# Designing a minibinder for the protease Prp

The target is the ribosomal processing cysteine protease Prp from Eubacteriales.

Target sequence: MTTVTFFEKDGKILEFEFDGHANYAHEDGIVCASLSALSISTVNSLEEIAGLNENEEYFVEIYEDEDKDEVKLNFKYKTDDPDKDYISQILLRSLLLSVKNIYKEYSDRVALYVKEVKKC

Starting binder sequence: SKESAKKARKRAKDKLDDAIKAAEEKPDDPKAKKYLKILNILENNVAVNLKNGLIPKGKDVDKMSDKQIDRLEKLFNALEIVAEEIIKAIQ

Predicted complex (target, then binder):
Amino acid sequence: MTTVTFFEKDGKILEFEFDGHANYAHEDGIVCASLSALSISTVNSLEEIAGLNENEEYFVEIYEDEDKDEVKLNFKYKTDDPDKDYISQILLRSLLLSVKNIYKEYSDRVALYVKEVKKC
Amino acid sequence: SKESAKKARKRAKDKLDDAIKAAEEKPDDPKAKKYLKILNILENNVAVNLKNGLIPKGKDVDKMSDKQIDRLEKLFNALEIVAEEIIKAIQ
């Protein structure tokens, strides 16, 4: 089962989390690796296209445990630049759309959540 | 390393092309149809990283951090895994 969670505030995606476990079946491994690739590609695009600076405007942690076939990614985003913010939201919404499309095909292997950020 | 990430990119591209071809050769197989959808999603959403490589056009190689190179290599390794597992699943 792979879990993807997006955290929104005021209609903007501010965080996302990916928690991938490929312990059960061959298709779990395919879905987990696919979502990992999309998540990493989005982080790269935020830097390369939106121009965000790591540890200033975005924060990412990637954890892998090959013995358990686990991959975890935590992403947080904050910028005061409205041009960067606009581009970043397009990229983050594109990720959400791609995850939704995978969820439609693999809903027994993906849990997708969109939550409101509790802490201000 | 940059060299390791470049090799990973080539393997990922070659394997994705192979997986797409293998799935397209079985158009009546419901499993192959389902996998082709995920392959197309991946290709469409990561194409800039596959086409532009590790280095943005016009930038100095030495300005790319080890962390950025490592992250790109992880992306390419994940794509290779997806392609290899799909080929196995439809054969």
């Amino acid at each position: 089962m792979t879990t993807v969670t997006f955290f929104e505030k005021d209609g903007k995606i501010l965080e996302f989390e990916f928690d991938g476990h490929a312990n059960y079946a061959h298709e779990d491994g395919i879905v987990c690796a696919s979502l990992s690739a999309l998540s990493i590609s989005t982080v790269n695009s935020l830097e390369e296209i939106a121009g965000l600076n790591e540890n200033e405007e975005y924060f990412v942690e990637i954890y892998e445990d090959e013995d358990k076939d686990e991959v975890k990614l935590n992403f947080k985003y904050k910028t005061d630049d409205p041009d960067k913010d606009y581009i970043s939201q397009i990229l983050l919404r594109s990720l959400l759309l791609s995850v939704k499309n995978i969820y439609k095909e693999y809903s027994d292997r993906v849990a997708l959540y969109v939550k409101e950020v509790k802490k201000c | 390393s940059k060299e390791s990430a470049k090799k990973a990119r080539k393997r990922a591209k070659d394997k994705l092309d192979d997986a797409i071809k293998a799935a397209e050769e079985k158009p009546d197989d419901p499993k192959a149809k389902k996998y082709l959808k995920i392959l197309n999603i991946l290709e469409n959403n990561v194409a800039v990283n596959l086409k532009n490589g590790l280095i943005p056009k016009g930038k100095d190689v030495d300005k790319m951090s080890d962390k950025q190179i490592d992250r790109l290599e992880k992306l390419f390794n994940a794509l290779e895994i997806v392609a290899e597992e799909i080929i196995k699943a439809i054969q």

All structures and binding changes described here are computational predictions, not experimental observations.

## 1. What do Q68→H and I86→F do to the starting binder?

Predicted binding is much weaker. On the binder's third helix, Q68 hydrogen-bonds to target E47 and I86 rests against target I30. With rings at both positions, the complex cannot be modelled reliably, and either swap could be responsible. The starting design remains the parent sequence, the best so far and the basis for the next round.

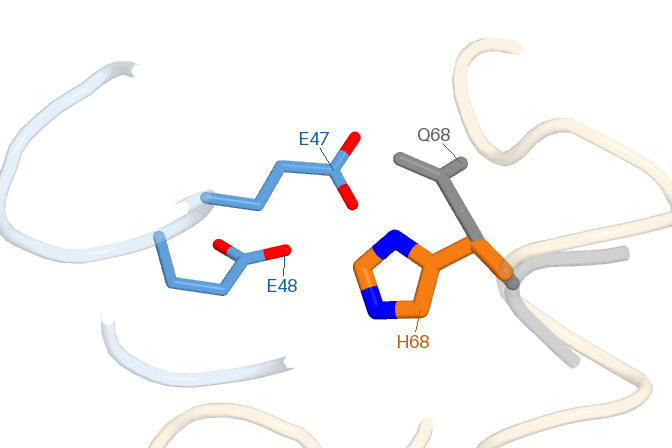
Q68→H beside target E47 and E48, with the old side chain gray, the new one orange and target residues blue. In every panel, a dashed line is a polar contact in that particular model; some don't hold up in repeat predictions, and the text doesn't count them.

## 2. How does the binder fare with I38→G, K74→Y and A89→L?

The set is predicted to be strongly deleterious, and no dependable pose emerges. Glycine removes the second-helix side chain that meets target S34, I102 and Y106, while tyrosine cannot keep K74's salt bridge to target E64. A89 only grazes target H26. Lost packing and charge pairing may both contribute, and the parent sequence stays.

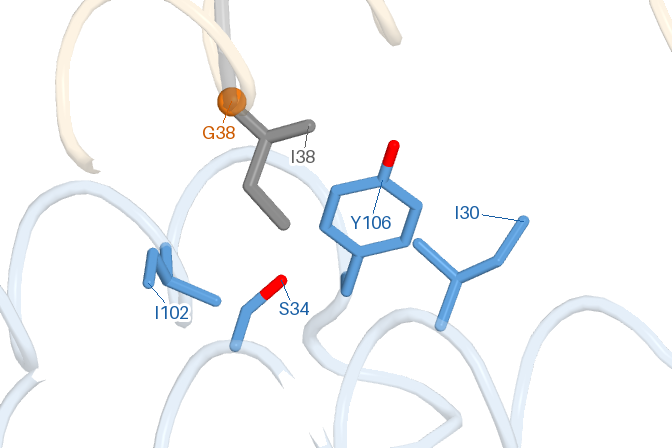
I38→G, overlaid on the parent pose, near target I30, S34, I102 and Y106.

## 3. What follows from K34→V and K37→R?

The modelled interaction gets much weaker, so the pair is dropped. In the parent's second helix, K34 hydrogen-bonds to the backbone of target E105 and touches Y106, while K37 forms a salt bridge with E105. Valine is short and cannot make that hydrogen bond, although the variant's pose is too uncertain to show what happens.

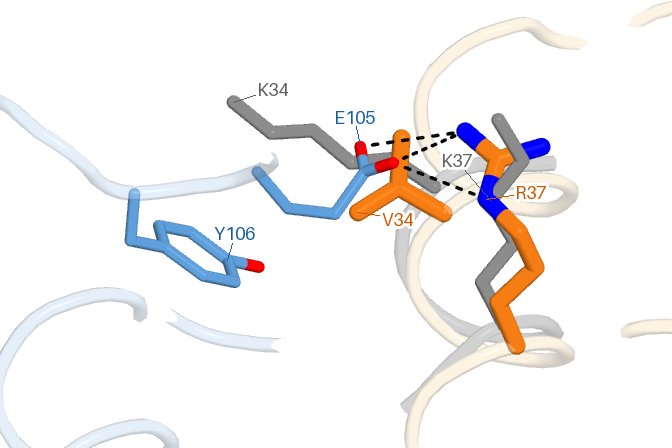
K34→V and K37→R beside target E105 and Y106.

## 4. Do I38→V and K67→H change the picture?

Together they are predicted to be neutral. The smaller V38 keeps target Y106 but loses S34 and I102. H67 gives up the salt bridge to target E54, and binder K74 loses its own to E64. The contacts do not explain why this costs so little. The parent sequence is unchanged.

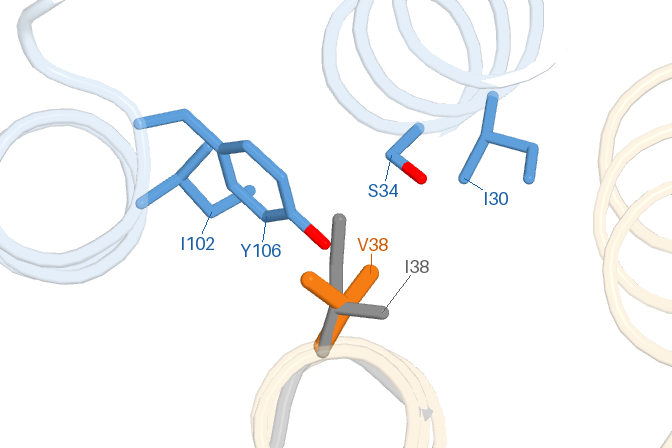
I38→V near target I30, S34, I102 and Y106.

## 5. What about K34→R with K37→R?

This pair is predicted to be beneficial and enters the parent sequence. R34 trades the backbone hydrogen bond at target E105 for a salt bridge with E27 and still touches Y106. R37 keeps the bridge to E105. Only position 34 differs from round 3, so arginine is clearly preferred to valine there, probably for its reach and positive charge.

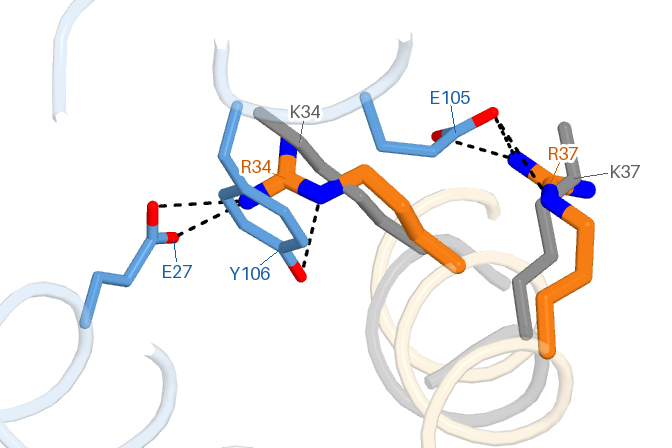
K34→R and K37→R with target E27, E105 and Y106.

## 6. Where do N45→V and V82→A lead?

Predicted binding is weaker, and the parent sequence stands. V45, on the second helix, still meets target L38 but loses the hydrogen bonds to S41 and S98. On the third helix, A82 only brushes target A33 and S34, which valine packed against. Neither loss can be singled out as the cause.

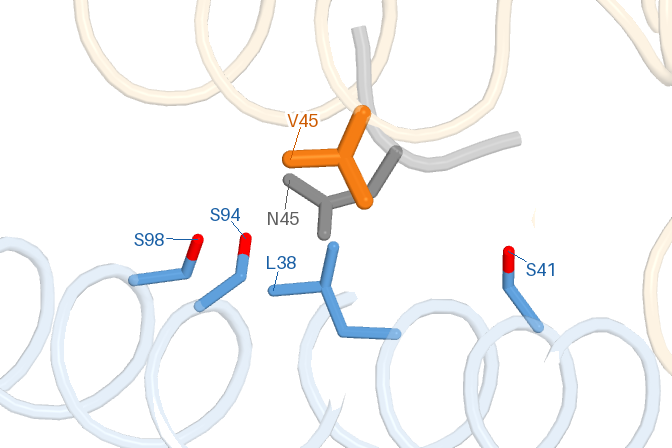
N45→V among target L38, S41, S94 and S98.

## 7. How are I38→L and I86→W received?

They are predicted to be very harmful, and are discarded. Binder I38 sits against target S34 and I86 against I30, but the variant has no trustworthy placement. As in round 1, an aromatic ring at 86 accompanies a large setback. Space beside I30 may be limited, though leucine's different shape at 38 could also matter.

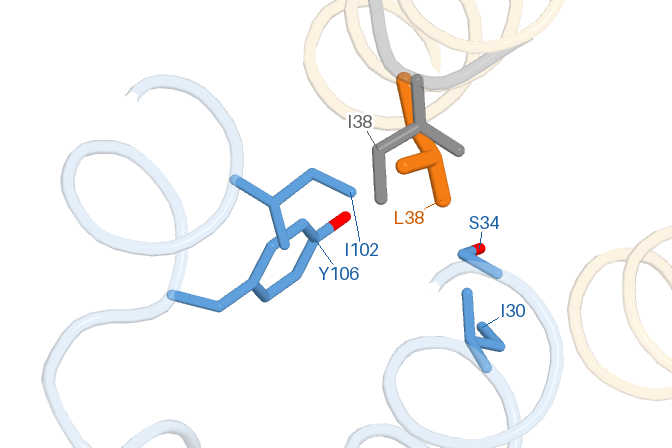
I38→L near target I30, S34, I102 and Y106.

## 8. What comes of K67→R and E85→L?

The modelled interaction gets stronger, and both swaps are carried forward. K67 paired with target E54 and hydrogen-bonded to the V60 backbone, whereas R67 bridges both E47 and E54. Farther along the third helix, L85 adds target G29 to the existing I30 contact. Arginine plausibly suits the acidic cluster and leucine the nonpolar patch.

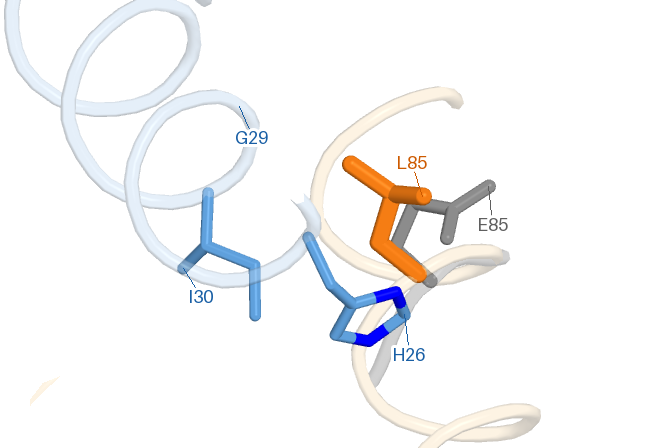
E85→L beside target H26, G29 and I30.

## 9. What is the effect of A78→K, V82→A and K88→E?

The trio is predicted to be helpful and joins the parent sequence. K78 extends alanine's contact with target A37 to S36 and takes over the E64 salt bridge from binder K74. A82 keeps A33 but loses S34, and E88 meets target H26, where lysine had no stable partner. V82→A also appeared in round 6, so its own contribution is unclear.

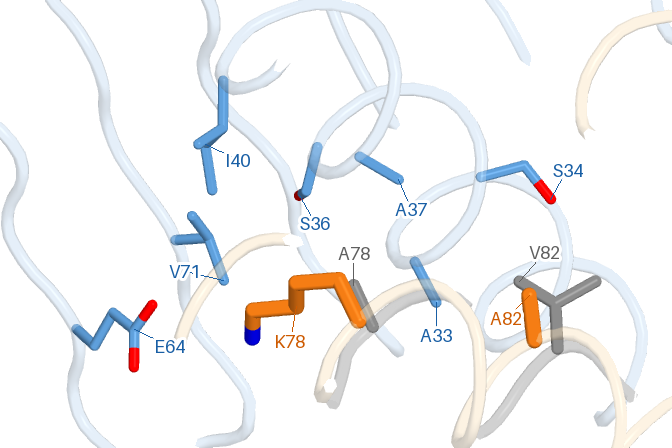
A78→K and V82→A with target A33, S34, S36, A37, I40, E64 and V71.

## 10. How do N45→M, R67→Y and I86→V perform?

The combination is predicted to be deleterious and is set aside. M45 lies against target A37, L38 and S41 but lacks asparagine's hydrogen bond to S41, while V86 preserves the I30 contact. Y67 still touches target E54, yet forms no salt bridge to it or to E47. Losing that charge pairing may contribute.

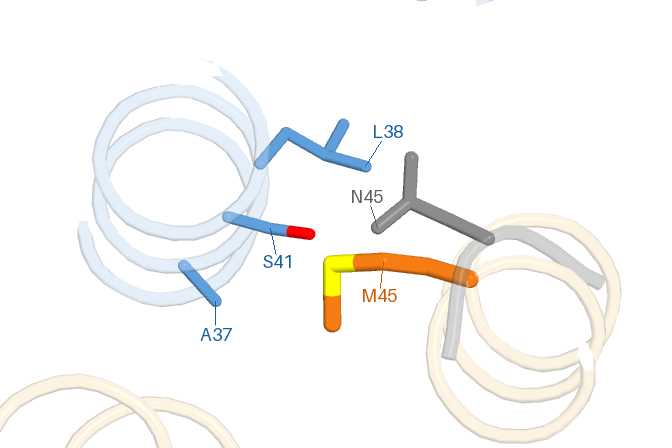
N45→M beside target A37, L38 and S41.

## 11. What happens with R71→S and K78→Y?

Predicted binding is far weaker, leaving the parent sequence in place. Binder R71 bridges target E47 and E54, hydrogen-bonds to Y58 and lies against I40 and V43. Serine is too short to do more than graze I40 and N44. Y78 gains packing on target A33 and I40 but holds E64 by a hydrogen bond instead of a salt bridge. The added packing apparently cannot offset the losses.

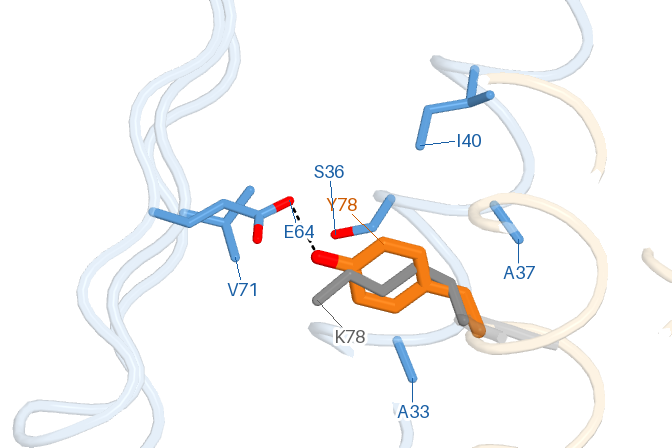
K78→Y among target A33, S36, A37, I40, E64 and V71.

## 12. What do Y35→I and I41→V bring?

The modelled interaction gets much weaker, and neither swap is kept. On the second helix, Y35 hydrogen-bonds to target E27 and covers I30, but isoleucine does neither and just skims Y106. V41 actually adds target S98 and I102 to its L38 contact, which makes the missing tyrosine the likelier cause.

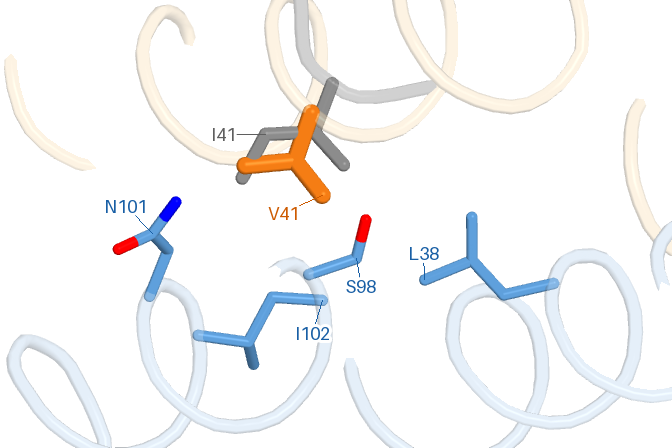
I41→V with target L38, S98, N101 and I102.

## 13. How does the binder respond to I38→D, R71→E and A89→L?

These swaps are predicted to be strongly deleterious and yield no reliable complex, so the parent sequence holds. D38 would bring charge to where isoleucine meets target S34 and I102. E71 would face the acids E47 and E54, inviting repulsion. Leucine's effect at 89, on the fringe near target H26 and I30, cannot be separated from these.

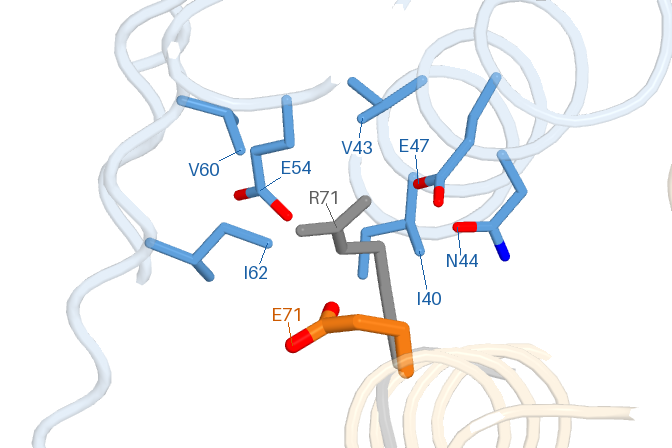
R71→E, overlaid on the parent pose, near target I40, V43, N44, E47, E54, V60 and I62.

## 14. What results from A12→G, I41→M and N45→V?

Predicted binding is stronger, and all three enter the parent sequence. Position 12, in the first helix, has no stable target contact before or after. M41 meets target I102 instead of L38, while V45 packs against L38 and S41 without asparagine's hydrogen bond. Binder N49 gains a hydrogen bond to target N44, and Y35 picks up Y106. Since N45→V also featured in round 6, its value may depend on the accompanying residues.

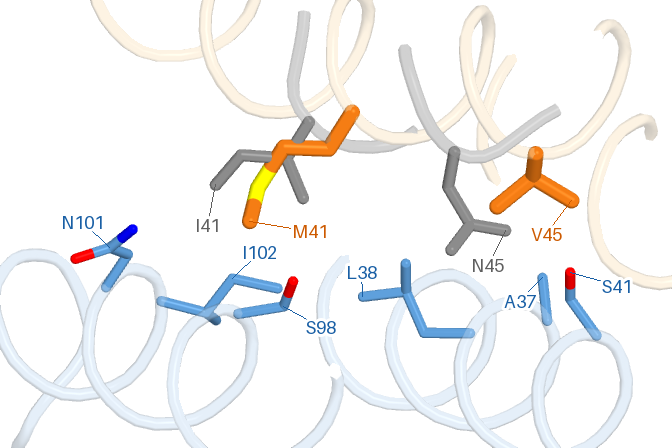
N45→V and I41→M among target A37, L38, S41, S98, N101 and I102.

## 15. What do K57→I, K63→E and I81→K do?

They are predicted to be very harmful and are not retained. The binder's loop residues K57 and K63 have no lasting target contacts, whereas I81 rests on target A33. Lysine may fit that nonpolar spot poorly, or the loop swaps may disturb the binder itself. The pose is too uncertain to decide.

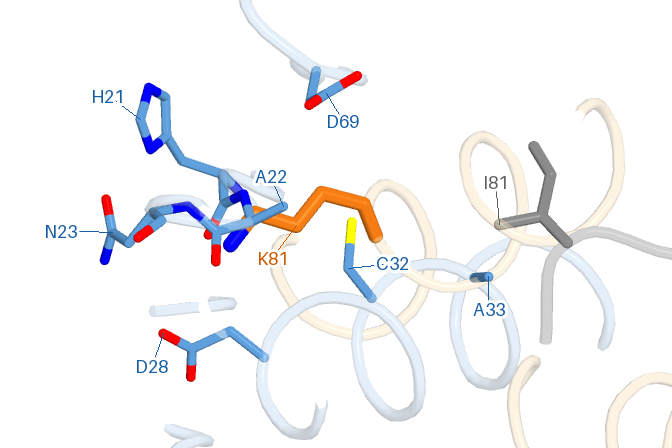
I81→K, overlaid on the parent pose, near target H21, A22, N23, D28, C32, A33 and D69.

## 16. Where do Q68→H, L85→F and E88→K leave the binder?

The modelled interaction gets weaker, so the parent sequence stays. H68 hydrogen-bonds to target E48 but, unlike glutamine, not to E47. F85 meets the same target residues as leucine, H26, G29 and I30. K88 touches H26 without glutamate's hydrogen bond. The lost hydrogen bonds offer a plausible explanation.

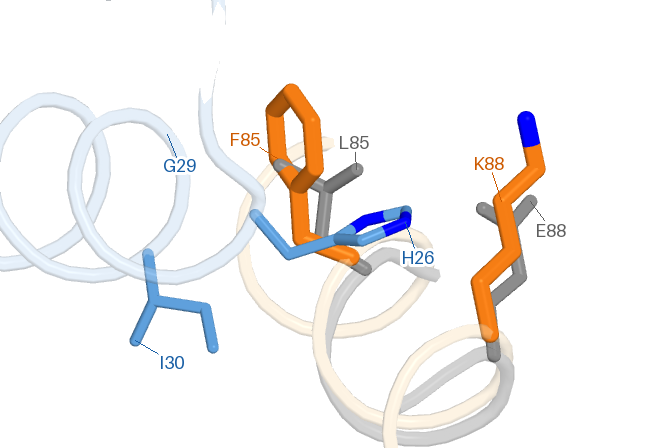
L85→F and E88→K beside target H26, G29 and I30.

## What does Prp want from a binder?

The best design comes from round 14 and also carries the swaps from rounds 5, 8 and 9. Its predicted binding is far stronger than the starting binder's, and its interface is modelled with confidence.

Final binder sequence: SKESAKKARKRGKDKLDDAIKAAEEKPDDPKAKRYLRILNMLENVVAVNLKNGLIPKGKDVDKMSDRQIDRLEKLFNKLEIAAELIIEAIQ

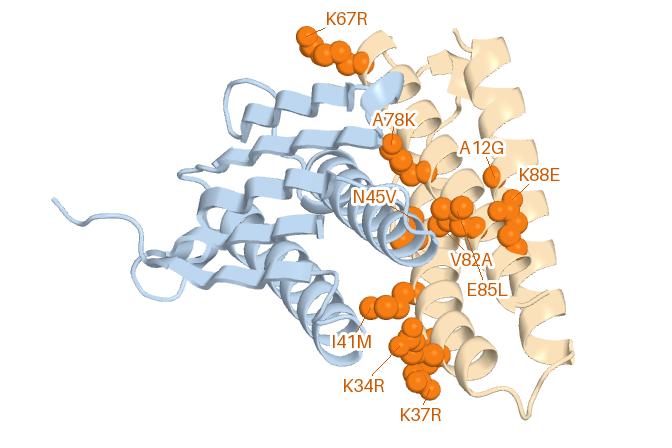
The final complex, with the target pale blue, the binder pale orange and side chains that differ from the start as orange spheres.

The predictions favor long, positive side chains facing the target's glutamates. Binder R34 and R37 pair with E27 and E105, K59 with E48, R67 with E54, R71 with E47 and E54, and K78 with E64. Hydrogen bonds supplement these, from binder Y35 to target E27, N49 to S41 and N44, Q68 to E47 and E48, and E88 to H26.

Between these polar contacts, the modelled interface favors nonpolar, nonaromatic side chains. Binder I38 and M41 meet target I102, V45 meets L38, L75 and L79 cover A37, I81 and A82 sit on A33, and L85 and I86 cover I30.

The predictions argue against valine at binder position 34. More tentatively, since the swaps came in groups, they disfavor removing R71 or Y35, glycine or aspartate at 38, lysine at 81, and aromatic rings at 86.